# Side-chain replacements in a nanobody against a helix-hairpin-helix protein

The target is a helix-hairpin-helix domain-containing protein from Ignavibacteriota, or possibly one domain of it.

Target sequence: MKELPAPLSININKAGIEILTTLPGIGLKTAEKIIALRDSKGGFKKLDELMEVKGIGAQKFNAIKKYLFIE

Starting nanobody, numbered sequentially along the chain: QVQLQESGGGLVQPGGSLRLSCAASGSTFSINAMGWYRQVPGKERELVATITRGGRTNFADSARGRFTISRGNAKNTVYLQMNNLKPEDTAVYYCWSADSYTIWMNTWGQGTQVTVSS

Backbone model:
Amino acid sequence: MKELPAPLSININKAGIEILTTLPGIGLKTAEKIIALRDSKGGFKKLDELMEVKGIGAQKFNAIKKYLFIE
Amino acid sequence: QVQLQESGGGLVQPGGSLRLSCAASGSTFSINAMGWYRQVPGKERELVATITRGGRTNFADSARGRFTISRGNAKNTVYLQMNNLKPEDTAVYYCWSADSYTIWMNTWGQGTQVTVSS
């Protein structure tokens, strides 16, 4: 049984693979790409940078952004 | 490991106010966000409010405008100020914390009863 995360509960710059895969539509391969991009940038500055990840378009980004924050 | 201790619940008349406290102890450096859920018996827990380590907040529609959430000076204590309370706010209120790194380190408190009744 997979439960959605609480709103505003995931720091995108700290979250590991397990936490990232709780996001709707985010599987293991996409979560790995998020971490790789995060590492290459030294951290995300804006949430919409997630759309640079292949597999995260505007629709998927809009579905996940309410769970996320940057701090 | 993190431990959460709620306090401040009780019985209050409609229109009244209560302030809930949640103190976190233990390995608190990994906490990203804290907040409050509530549960009426026989129903699912529902979100009330969240606050990030940096102070950003989110509220359920039922709480918006009546409740505020804040952190203490040391940022290991979270407060829920509940104003203009209504009978439908009656529930067990649970403090909750989100870990930065793994879902298994997310923690719930034991709950505190809030009863709004004339």
């Amino acid at each position: 049984m997979k439960e959605l995360p609480a709103p505003l509960s995931i720091n995108i710059n700290k979250a590991g693979i397990e936490i990232l895969t709780t996001l709707p539509g985010i599987g293991l391969k996409t979560a790995e790409k998020i971490i790789a991009l995060r590492d290459s940038k030294g951290g995300f500055k804006k949430l919409d940078e997630l759309m640079e990840v292949k597999g995260i378009g505007a629709q998927k980004f809009n579905a996940i952004k309410k769970y996320l924050f940057i701090e | 490991q993190v431990q959460l201790q709620e306090s401040g619940g009780g019985l209050v008349q409609p229109g009244g106010s209560l302030r809930l406290s949640c103190a976190a102890s233990g390995s608190t450096f990994s906490i990203n966000a804290m907040g409050w859920y509530r549960q009426v018996p026989g129903k699912e827990r529902e979100l009330v409010a969240t606050i990030t380590r940096g102070g950003r907040t989110n509220f359920a529609d039922s709480a918006r405008g009546r409740f505020t959430i804040s952190r203490g000076n040391a940022k290991n204590t979270v407060y829920l100020q509940m104003n203009n309370l209504k009978p439908e706010d009656t529930a067990v209120y649970y403090c909750w914390s989100a870990d930065s790194y793994t879902i298994w380190m997310n923690t719930w408190g034991q709950g505190t009863q809030v009863t709004v009744s004339s």

All structures and binding outcomes described here are computed predictions rather than measurements.

## Step 1: glutamine in place of Asp99

The starting design, the current lead at the outset, has no reliably modelled binding pose, so Asp99 in its CDR3 loop has no assignable contacts. With neutral, longer glutamine installed, the nanobody is predicted to be an inferior binder. Its pose is also uncertain, leaving the loss unexplained, and Asp99 stays.

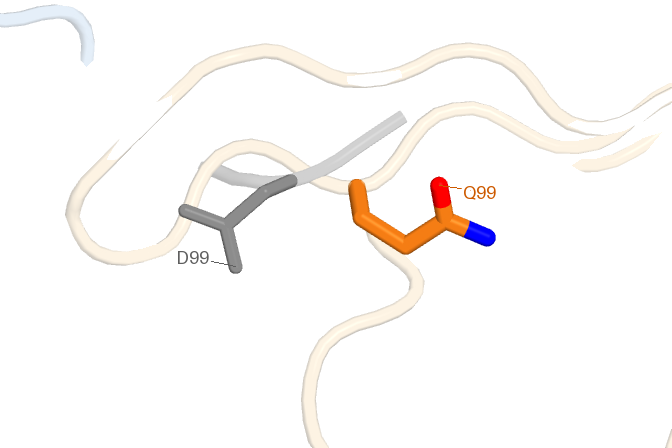
Glutamine (orange) in place of Asp99 (gray), with no target residue (blue elsewhere) near enough to draw. Each close-up shows one of several predicted models, with close polar atoms joined by dashes; a bond that most other predictions lack is treated as absent in the text.

## Step 2: threonine in place of Ala98

The binder's Ala98, also in CDR3, likewise has no known partner. In summary, the branched, polar threonine is a predicted setback. No dependable pose emerges to explain why, and alanine is kept.

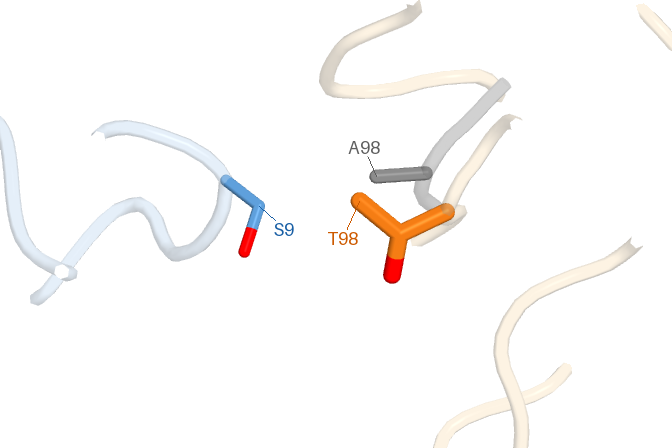
Threonine in place of Ala98, beside target Ser9.

## Step 3: isoleucines in place of Asn32 and Arg53, aspartate in place of Asn58

No contacts can yet be assigned to the binder's Asn32 in CDR1, or to Arg53 and Asn58 in CDR2. If these three replacements are made, predicted binding goes down. The pose remains unresolved, the effects cannot be separated, and all three are dropped.

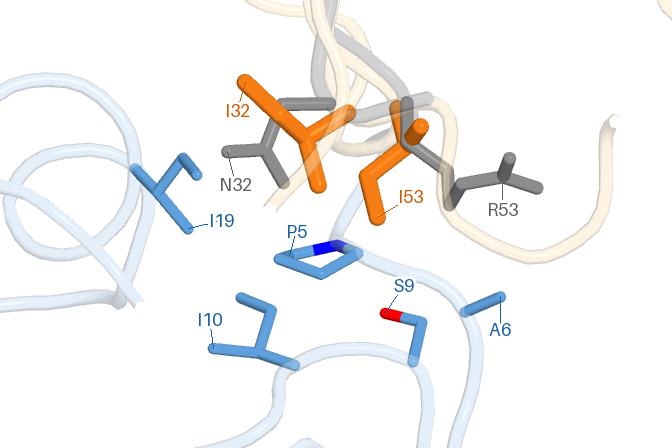
Isoleucines in place of Asn32 and Arg53 near target Pro5, Ala6, Ser9, Ile10 and Ile19, with the old binder laid onto the new pose.

## Step 4: serine in place of Asp99

Small, neutral serine replaces the binder's Asp99, whose partners are still unknown. Predicted affinity for this variant stays about the same, and the current lead is unchanged. No pose is established, but the result suggests that lost charge alone does not explain glutamine's cost.

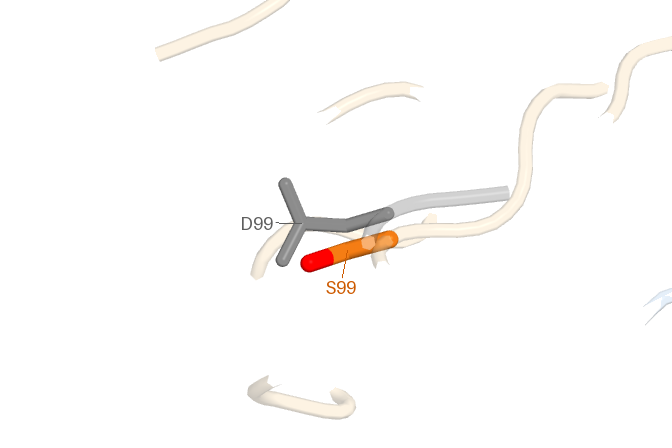
Serine in place of Asp99, with no target residue near enough to draw.

## Step 5: tyrosine in place of Thr102

The binder's Thr102 is another CDR3 residue without defined contacts. What tyrosine does here is raise predicted affinity, and the variant becomes the current lead. A credible pose now appears, in which Tyr102 only grazes target Ile19. So light a contact hardly explains the gain; the ring may instead favor a loop shape suited to binding.

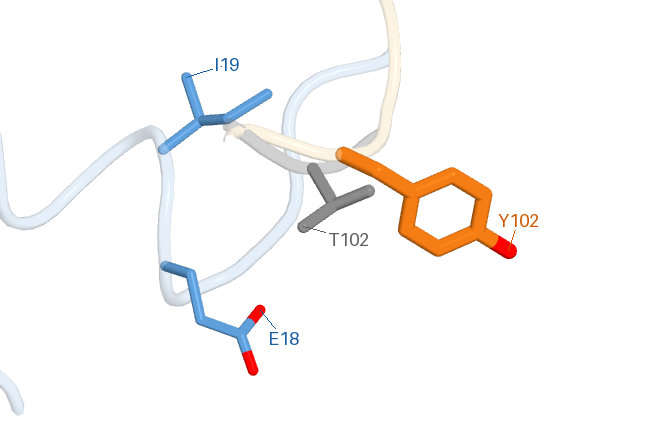
Tyrosine in place of Thr102, with target Glu18 and Ile19.

## Step 6: tyrosine in place of Asn58

In CDR2, the binder's Asn58 rests against target Leu8. The tyrosine replacement enhances predicted affinity and joins the current lead. Tyr58 covers both Pro7 and Leu8 of the target, and binder Thr50 also gains contact with Leu8. An aromatic face probably suits this nonpolar stretch of loop better than a small polar amide.

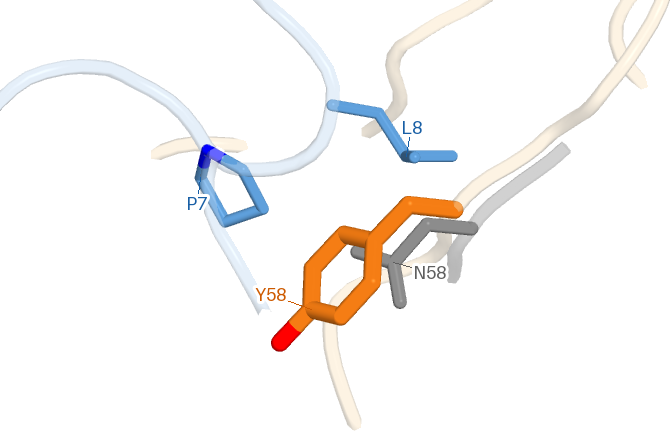
Tyrosine in place of Asn58, with target Pro7 and Leu8.

## Step 7: threonine in place of Arg53, proline in place of Tyr58, isoleucine in place of Tyr102

The binder's Arg53 and Tyr102 only brush target Glu71 and Ile19, respectively, while Tyr58 lies against target Pro7 and Leu8. With all three replacements installed, the nanobody is expected to be a far inferior binder, and none is kept. The pose becomes uncertain. Removing both beneficial tyrosines is a plausible cause, although no replacement is isolated.

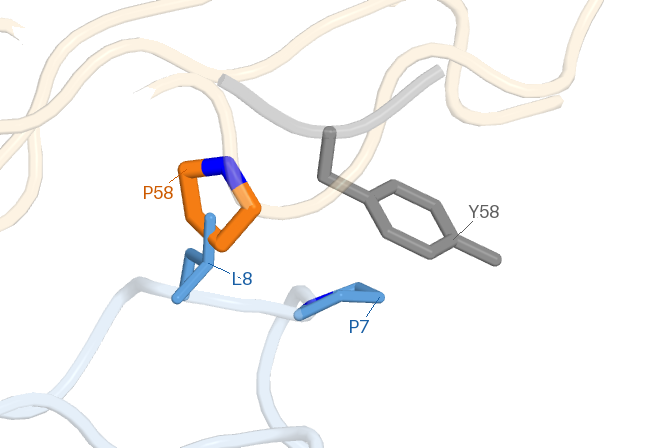
Proline in place of Tyr58 near target Pro7 and Leu8, with the variant laid onto the earlier pose.

## Step 8: glutamine in place of Ser100

The binder's Ser100, in CDR3, sits against target Lys14. Glutamine here amounts to a predicted setback, and the current lead stands. Gln100 adds a hydrogen bond to that lysine and binder Ile103 reaches target Thr22, but binder Tyr101 loses its backbone-to-backbone hydrogen bond with target Gly16. In this version of the loop, that loss may outweigh the gains.

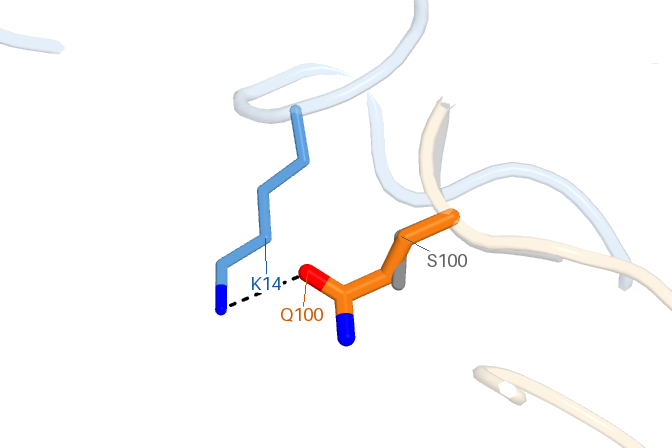
Glutamine in place of Ser100, with target Lys14.

## Step 9: histidine in place of Gly54

The binder's Gly54, in CDR2, hydrogen-bonds through its backbone to target Glu71. If histidine is put here, predicted binding goes down sharply, so glycine stays. His54 keeps that bond and adds packing and another hydrogen bond with Glu71, so the contacts do not explain the loss. The loop may need backbone angles that glycine adopts most easily.

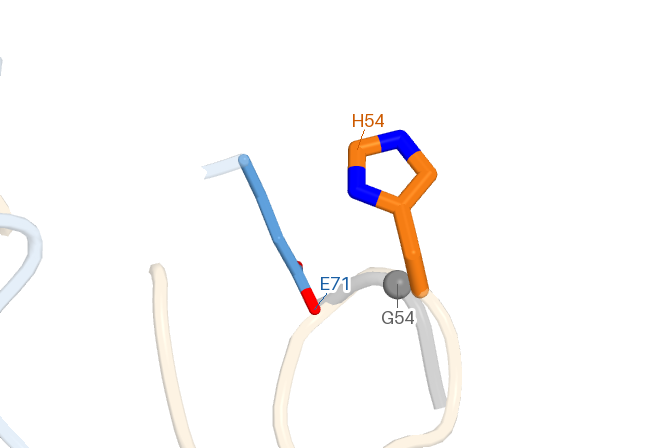
Histidine in place of Gly54, with target Glu71.

## Step 10: serine in place of Ala98

The binder's Ala98 makes only glancing contact with target Ser9. Predicted affinity for the serine variant goes down, and it is set aside. The new hydroxyl bonds to the backbone of target Ser9, but binder Tyr101 shifts its packing from target Lys14 to Ala15 and Gly16, and binder Ile103 leaves target Ile19. Accommodating the polar group may disturb the rest of CDR3.

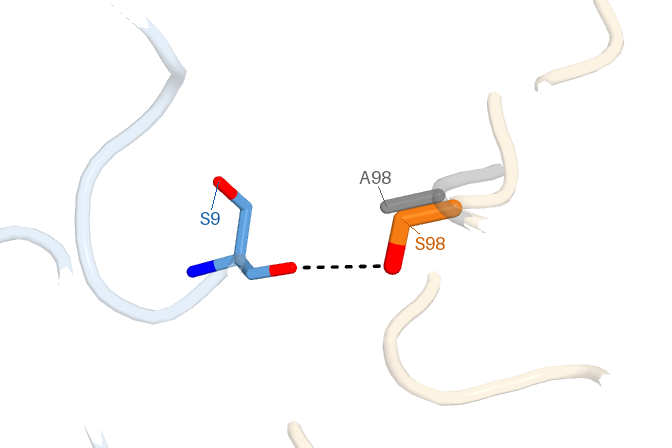
Serine in place of Ala98, with target Ser9.

## Step 11: histidine in place of Asn32, glutamines in place of Ser100 and Tyr101

The binder's Asn32 hydrogen-bonds to the backbone of target Ser9 and touches target Phe69. Its Ser100 and Tyr101 both contact target Lys14, and Tyr101 shares a backbone hydrogen bond with target Gly16. Together, the replacements raise predicted affinity, and all enter the current lead.

Gln100 now hydrogen-bonds to the target backbone at Ser9 and Asn11, lies against Asn11 and Lys14, and takes over the backbone pairing with Gly16. Gln101 bonds to the backbone of target Lys14, a residue that His32 also touches. Binder Ala33 settles against target Ser9 and Phe69, while binder Ile103 trades packing on target Ile19 for a backbone bond to target Glu18.

Amides can both donate and accept hydrogen bonds, which probably suits this target loop's available backbone. Since Gln100 alone is unfavorable, the gain appears to need one or both accompanying replacements.

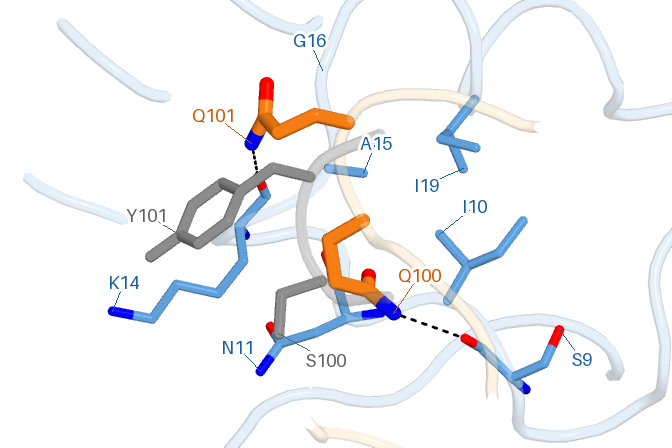
Glutamines in place of Ser100 and Tyr101, with target residues including Ser9, Asn11, Lys14 and Gly16.

## Step 12: asparagine in place of Gln101

The binder's Gln101 hydrogen-bonds to the backbone of target Lys14. The asparagine replacement greatly reduces predicted affinity and is discarded. No reliable pose remains. Asparagine carries the same amide on a chain one carbon shorter, so it may fail to reach its partner.

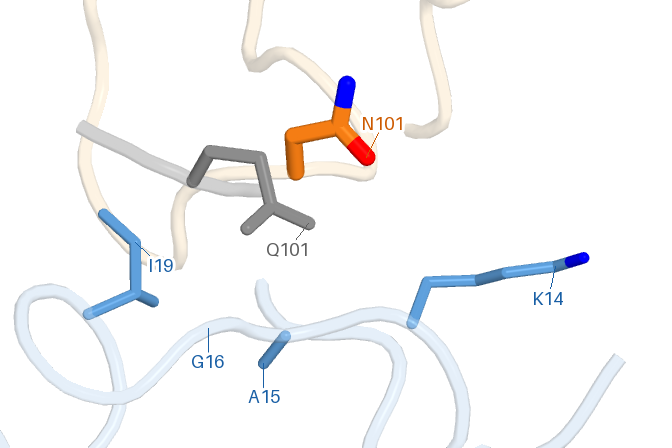
Asparagine in place of Gln101 near target Lys14, Ala15, Gly16 and Ile19, with the variant laid onto the earlier pose.

## Step 13: tyrosine in place of Ala33

In CDR1, the binder's Ala33 fits against target Ser9 and Phe69. With tyrosine installed, the nanobody is predicted to be a much poorer binder, so alanine stays. The variant cannot be placed with confidence, probably because a space suited to a methyl group cannot hold a ring.

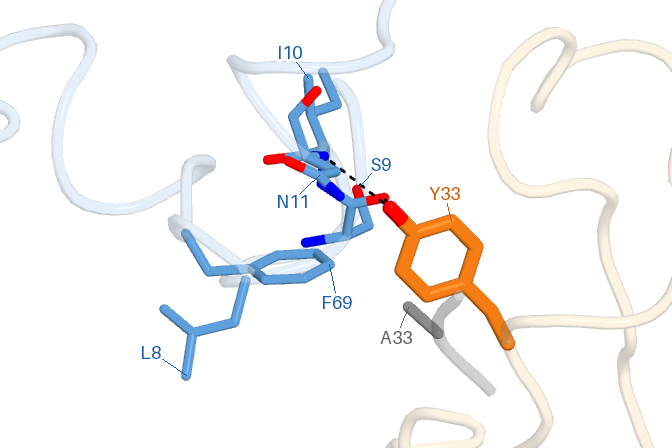
Tyrosine in place of Ala33, with target Leu8 to Asn11 and Phe69.

## Step 14: tyrosine in place of Arg56

The binder's Arg56, in CDR2, forms a salt bridge with target Glu71 and a hydrogen bond to the backbone of target Ile70. In summary, tyrosine is a large predicted setback and is not kept. The pose is no longer well defined. The lost polar contacts, a poor fit of the rigid ring, or both could be responsible.

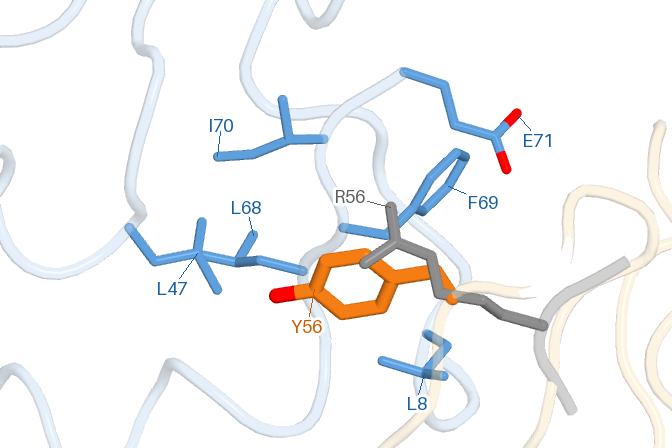
Tyrosine in place of Arg56, with target residues including Leu8, Phe69, Ile70 and Glu71.

## Step 15: tyrosine in place of Arg56, proline in place of Asp99, arginine in place of Gln101

The binder's Arg56 engages target Ile70 and Glu71, its Asp99 skims target Ile19, and its Gln101 bonds to the backbone of target Lys14. If all three are replaced, predicted binding falls steeply, and the current lead stands.

The pose shifts: Tyr56 meets the target's Leu8, Leu47 and Phe69, while Pro99 and Arg101 make no lasting contact. Binder His32 leaves target Lys14 for Phe69 and the Leu8 backbone, binder Tyr37 reaches target Pro7, and binder Ala33 loses its packing. The new contacts apparently cannot offset those lost, although the CDR3 replacements cannot be judged separately.

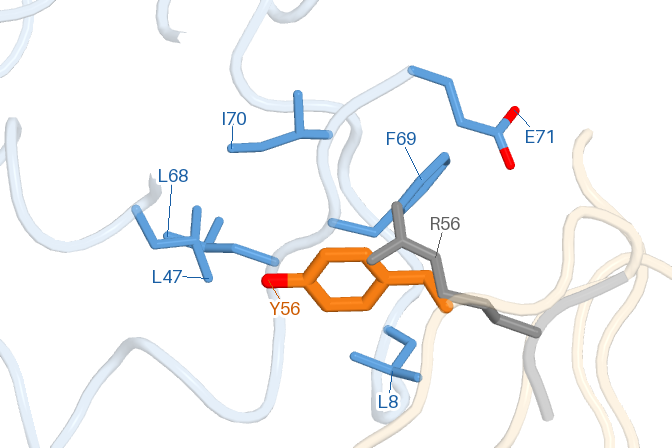
Tyrosine in place of Arg56, with target Leu8, Leu47 and Leu68 to Glu71.

## Step 16: asparagine in place of Tyr58

The binder's Tyr58, lying over target Pro7 and Leu8, reverts to the original residue. Predicted affinity for this variant goes far down, and tyrosine is retained. No trustworthy pose survives, which supports the inference that the ring anchors CDR2 on this nonpolar patch.

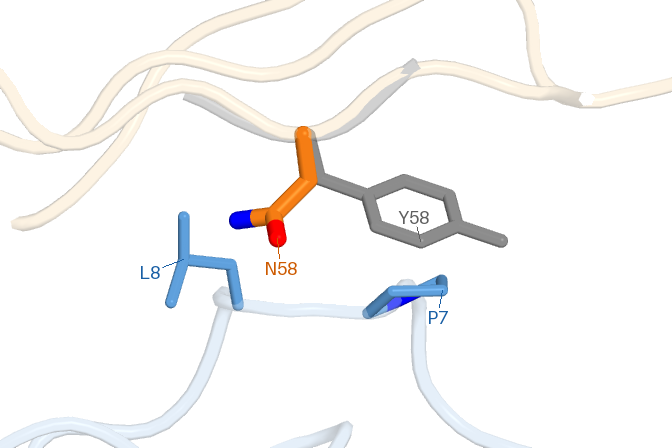
Asparagine in place of Tyr58 near target Pro7 and Leu8, with the variant laid onto the earlier pose.

## Step 17: isoleucine in place of Thr28, leucine in place of Arg56, proline in place of Ile103

The binder's Thr28, in CDR1, has no consistent partner, and its Arg56 bonds to target Ile70 and Glu71. Its Ile103, in CDR3, touches target Glu18 and Thr22, with a backbone hydrogen bond to Glu18. What these replacements do is raise predicted affinity, and all join the current lead.

Ile28 makes no steady contact, and Leu56 only brushes target Leu8, Phe69 and Glu71, so the salt bridge appears dispensable here. Pro103 gives up the backbone bond but lies against Glu18, Ile19 and Thr22 of the target helix. Binder Leu47, Ala98 and Tyr102 gain packing on target Ala6, Ser9 and Glu18, respectively, while binder Thr52 and Trp96 lose theirs on target Leu8 and Ser9. Proline may stiffen CDR3 in a shape matching the helix, but no single replacement can be credited.

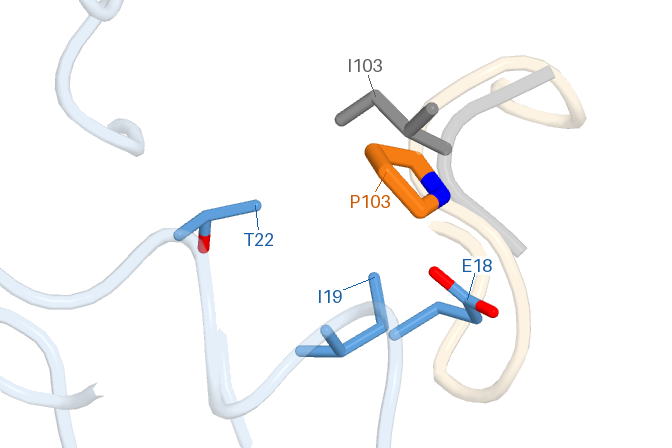
Proline in place of Ile103, with target Glu18, Ile19 and Thr22.

## Step 18: histidine in place of Thr52, alanine in place of Gln100, tryptophan in place of Tyr102

The binder's Thr52, in CDR2, touches target Phe69 and hydrogen-bonds to target Glu71. Its Gln100 bonds to the target backbone at Ser9, Asn11 and Gly16 and contacts Lys14, while its Tyr102 rests on target Glu18. The triple replacement greatly reduces predicted affinity and is discarded. The pose becomes indeterminate. Alanine cannot make glutamine's side-chain bonds, and the two larger residues may crowd the interface, but these effects are not separated.

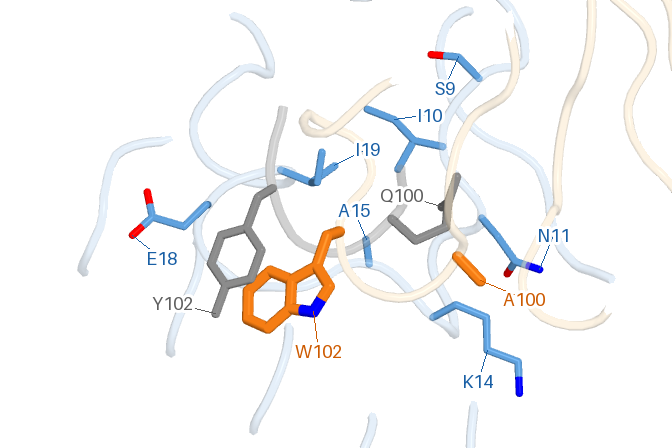
Alanine in place of Gln100 and tryptophan in place of Tyr102 near target Ser9, Asn11, Lys14 and Glu18, with the variant laid onto the earlier pose.

## The resulting design and what the predictions favor

The best design is that of step 17, which has a confidently modelled interface and is predicted to bind far better than the start. It carries forward Ile28, His32, Leu56, Tyr58, Gln100, Gln101, Tyr102 and Pro103.

Final sequence: QVQLQESGGGLVQPGGSLRLSCAASGSIFSIHAMGWYRQVPGKERELVATITRGGLTYFADSARGRFTISRGNAKNTVYLQMNNLKPEDTAVYYCWSADQQYPWMNTWGQGTQVTVSS

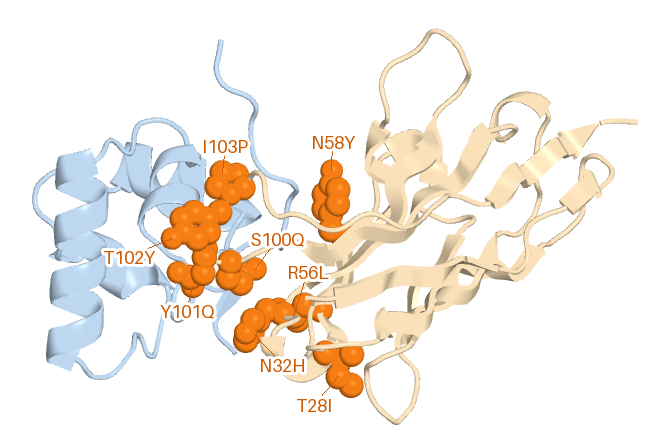
The final complex, with the target pale blue, the binder pale orange and side chains that differ from the start as orange spheres.

The predictions favor nonpolar cover for the target's Ala6, Pro7 and Leu8. Binder Tyr58 has the clearest support, since adding it helps and removing it hurts, and binder Leu47, Thr50 and Trp96 complete the patch.

Along the target loop from Ser9 to Gly16, they favor long, neutral amides that reach the backbone: binder Gln100 and Gln101, introduced together with His32. Against the target helix at Glu18, Ile19 and Thr22, the favored design presents the rings of Tyr102, Pro103 and Trp104, of which only the tyrosine is tested alone. Target Glu71 takes hydrogen bonds from binder Thr52 and the Gly54 backbone.

The predictions also favor keeping the binder's Ala33, Gly54 and Ala98 small. They disfavor tyrosine at binder positions 33 and 56, histidine at 54, a hydroxyl at 98 and a shorter amide at 101. An added hydrogen bond does not by itself improve predicted binding, and seems useful only when the surrounding loop still fits the target.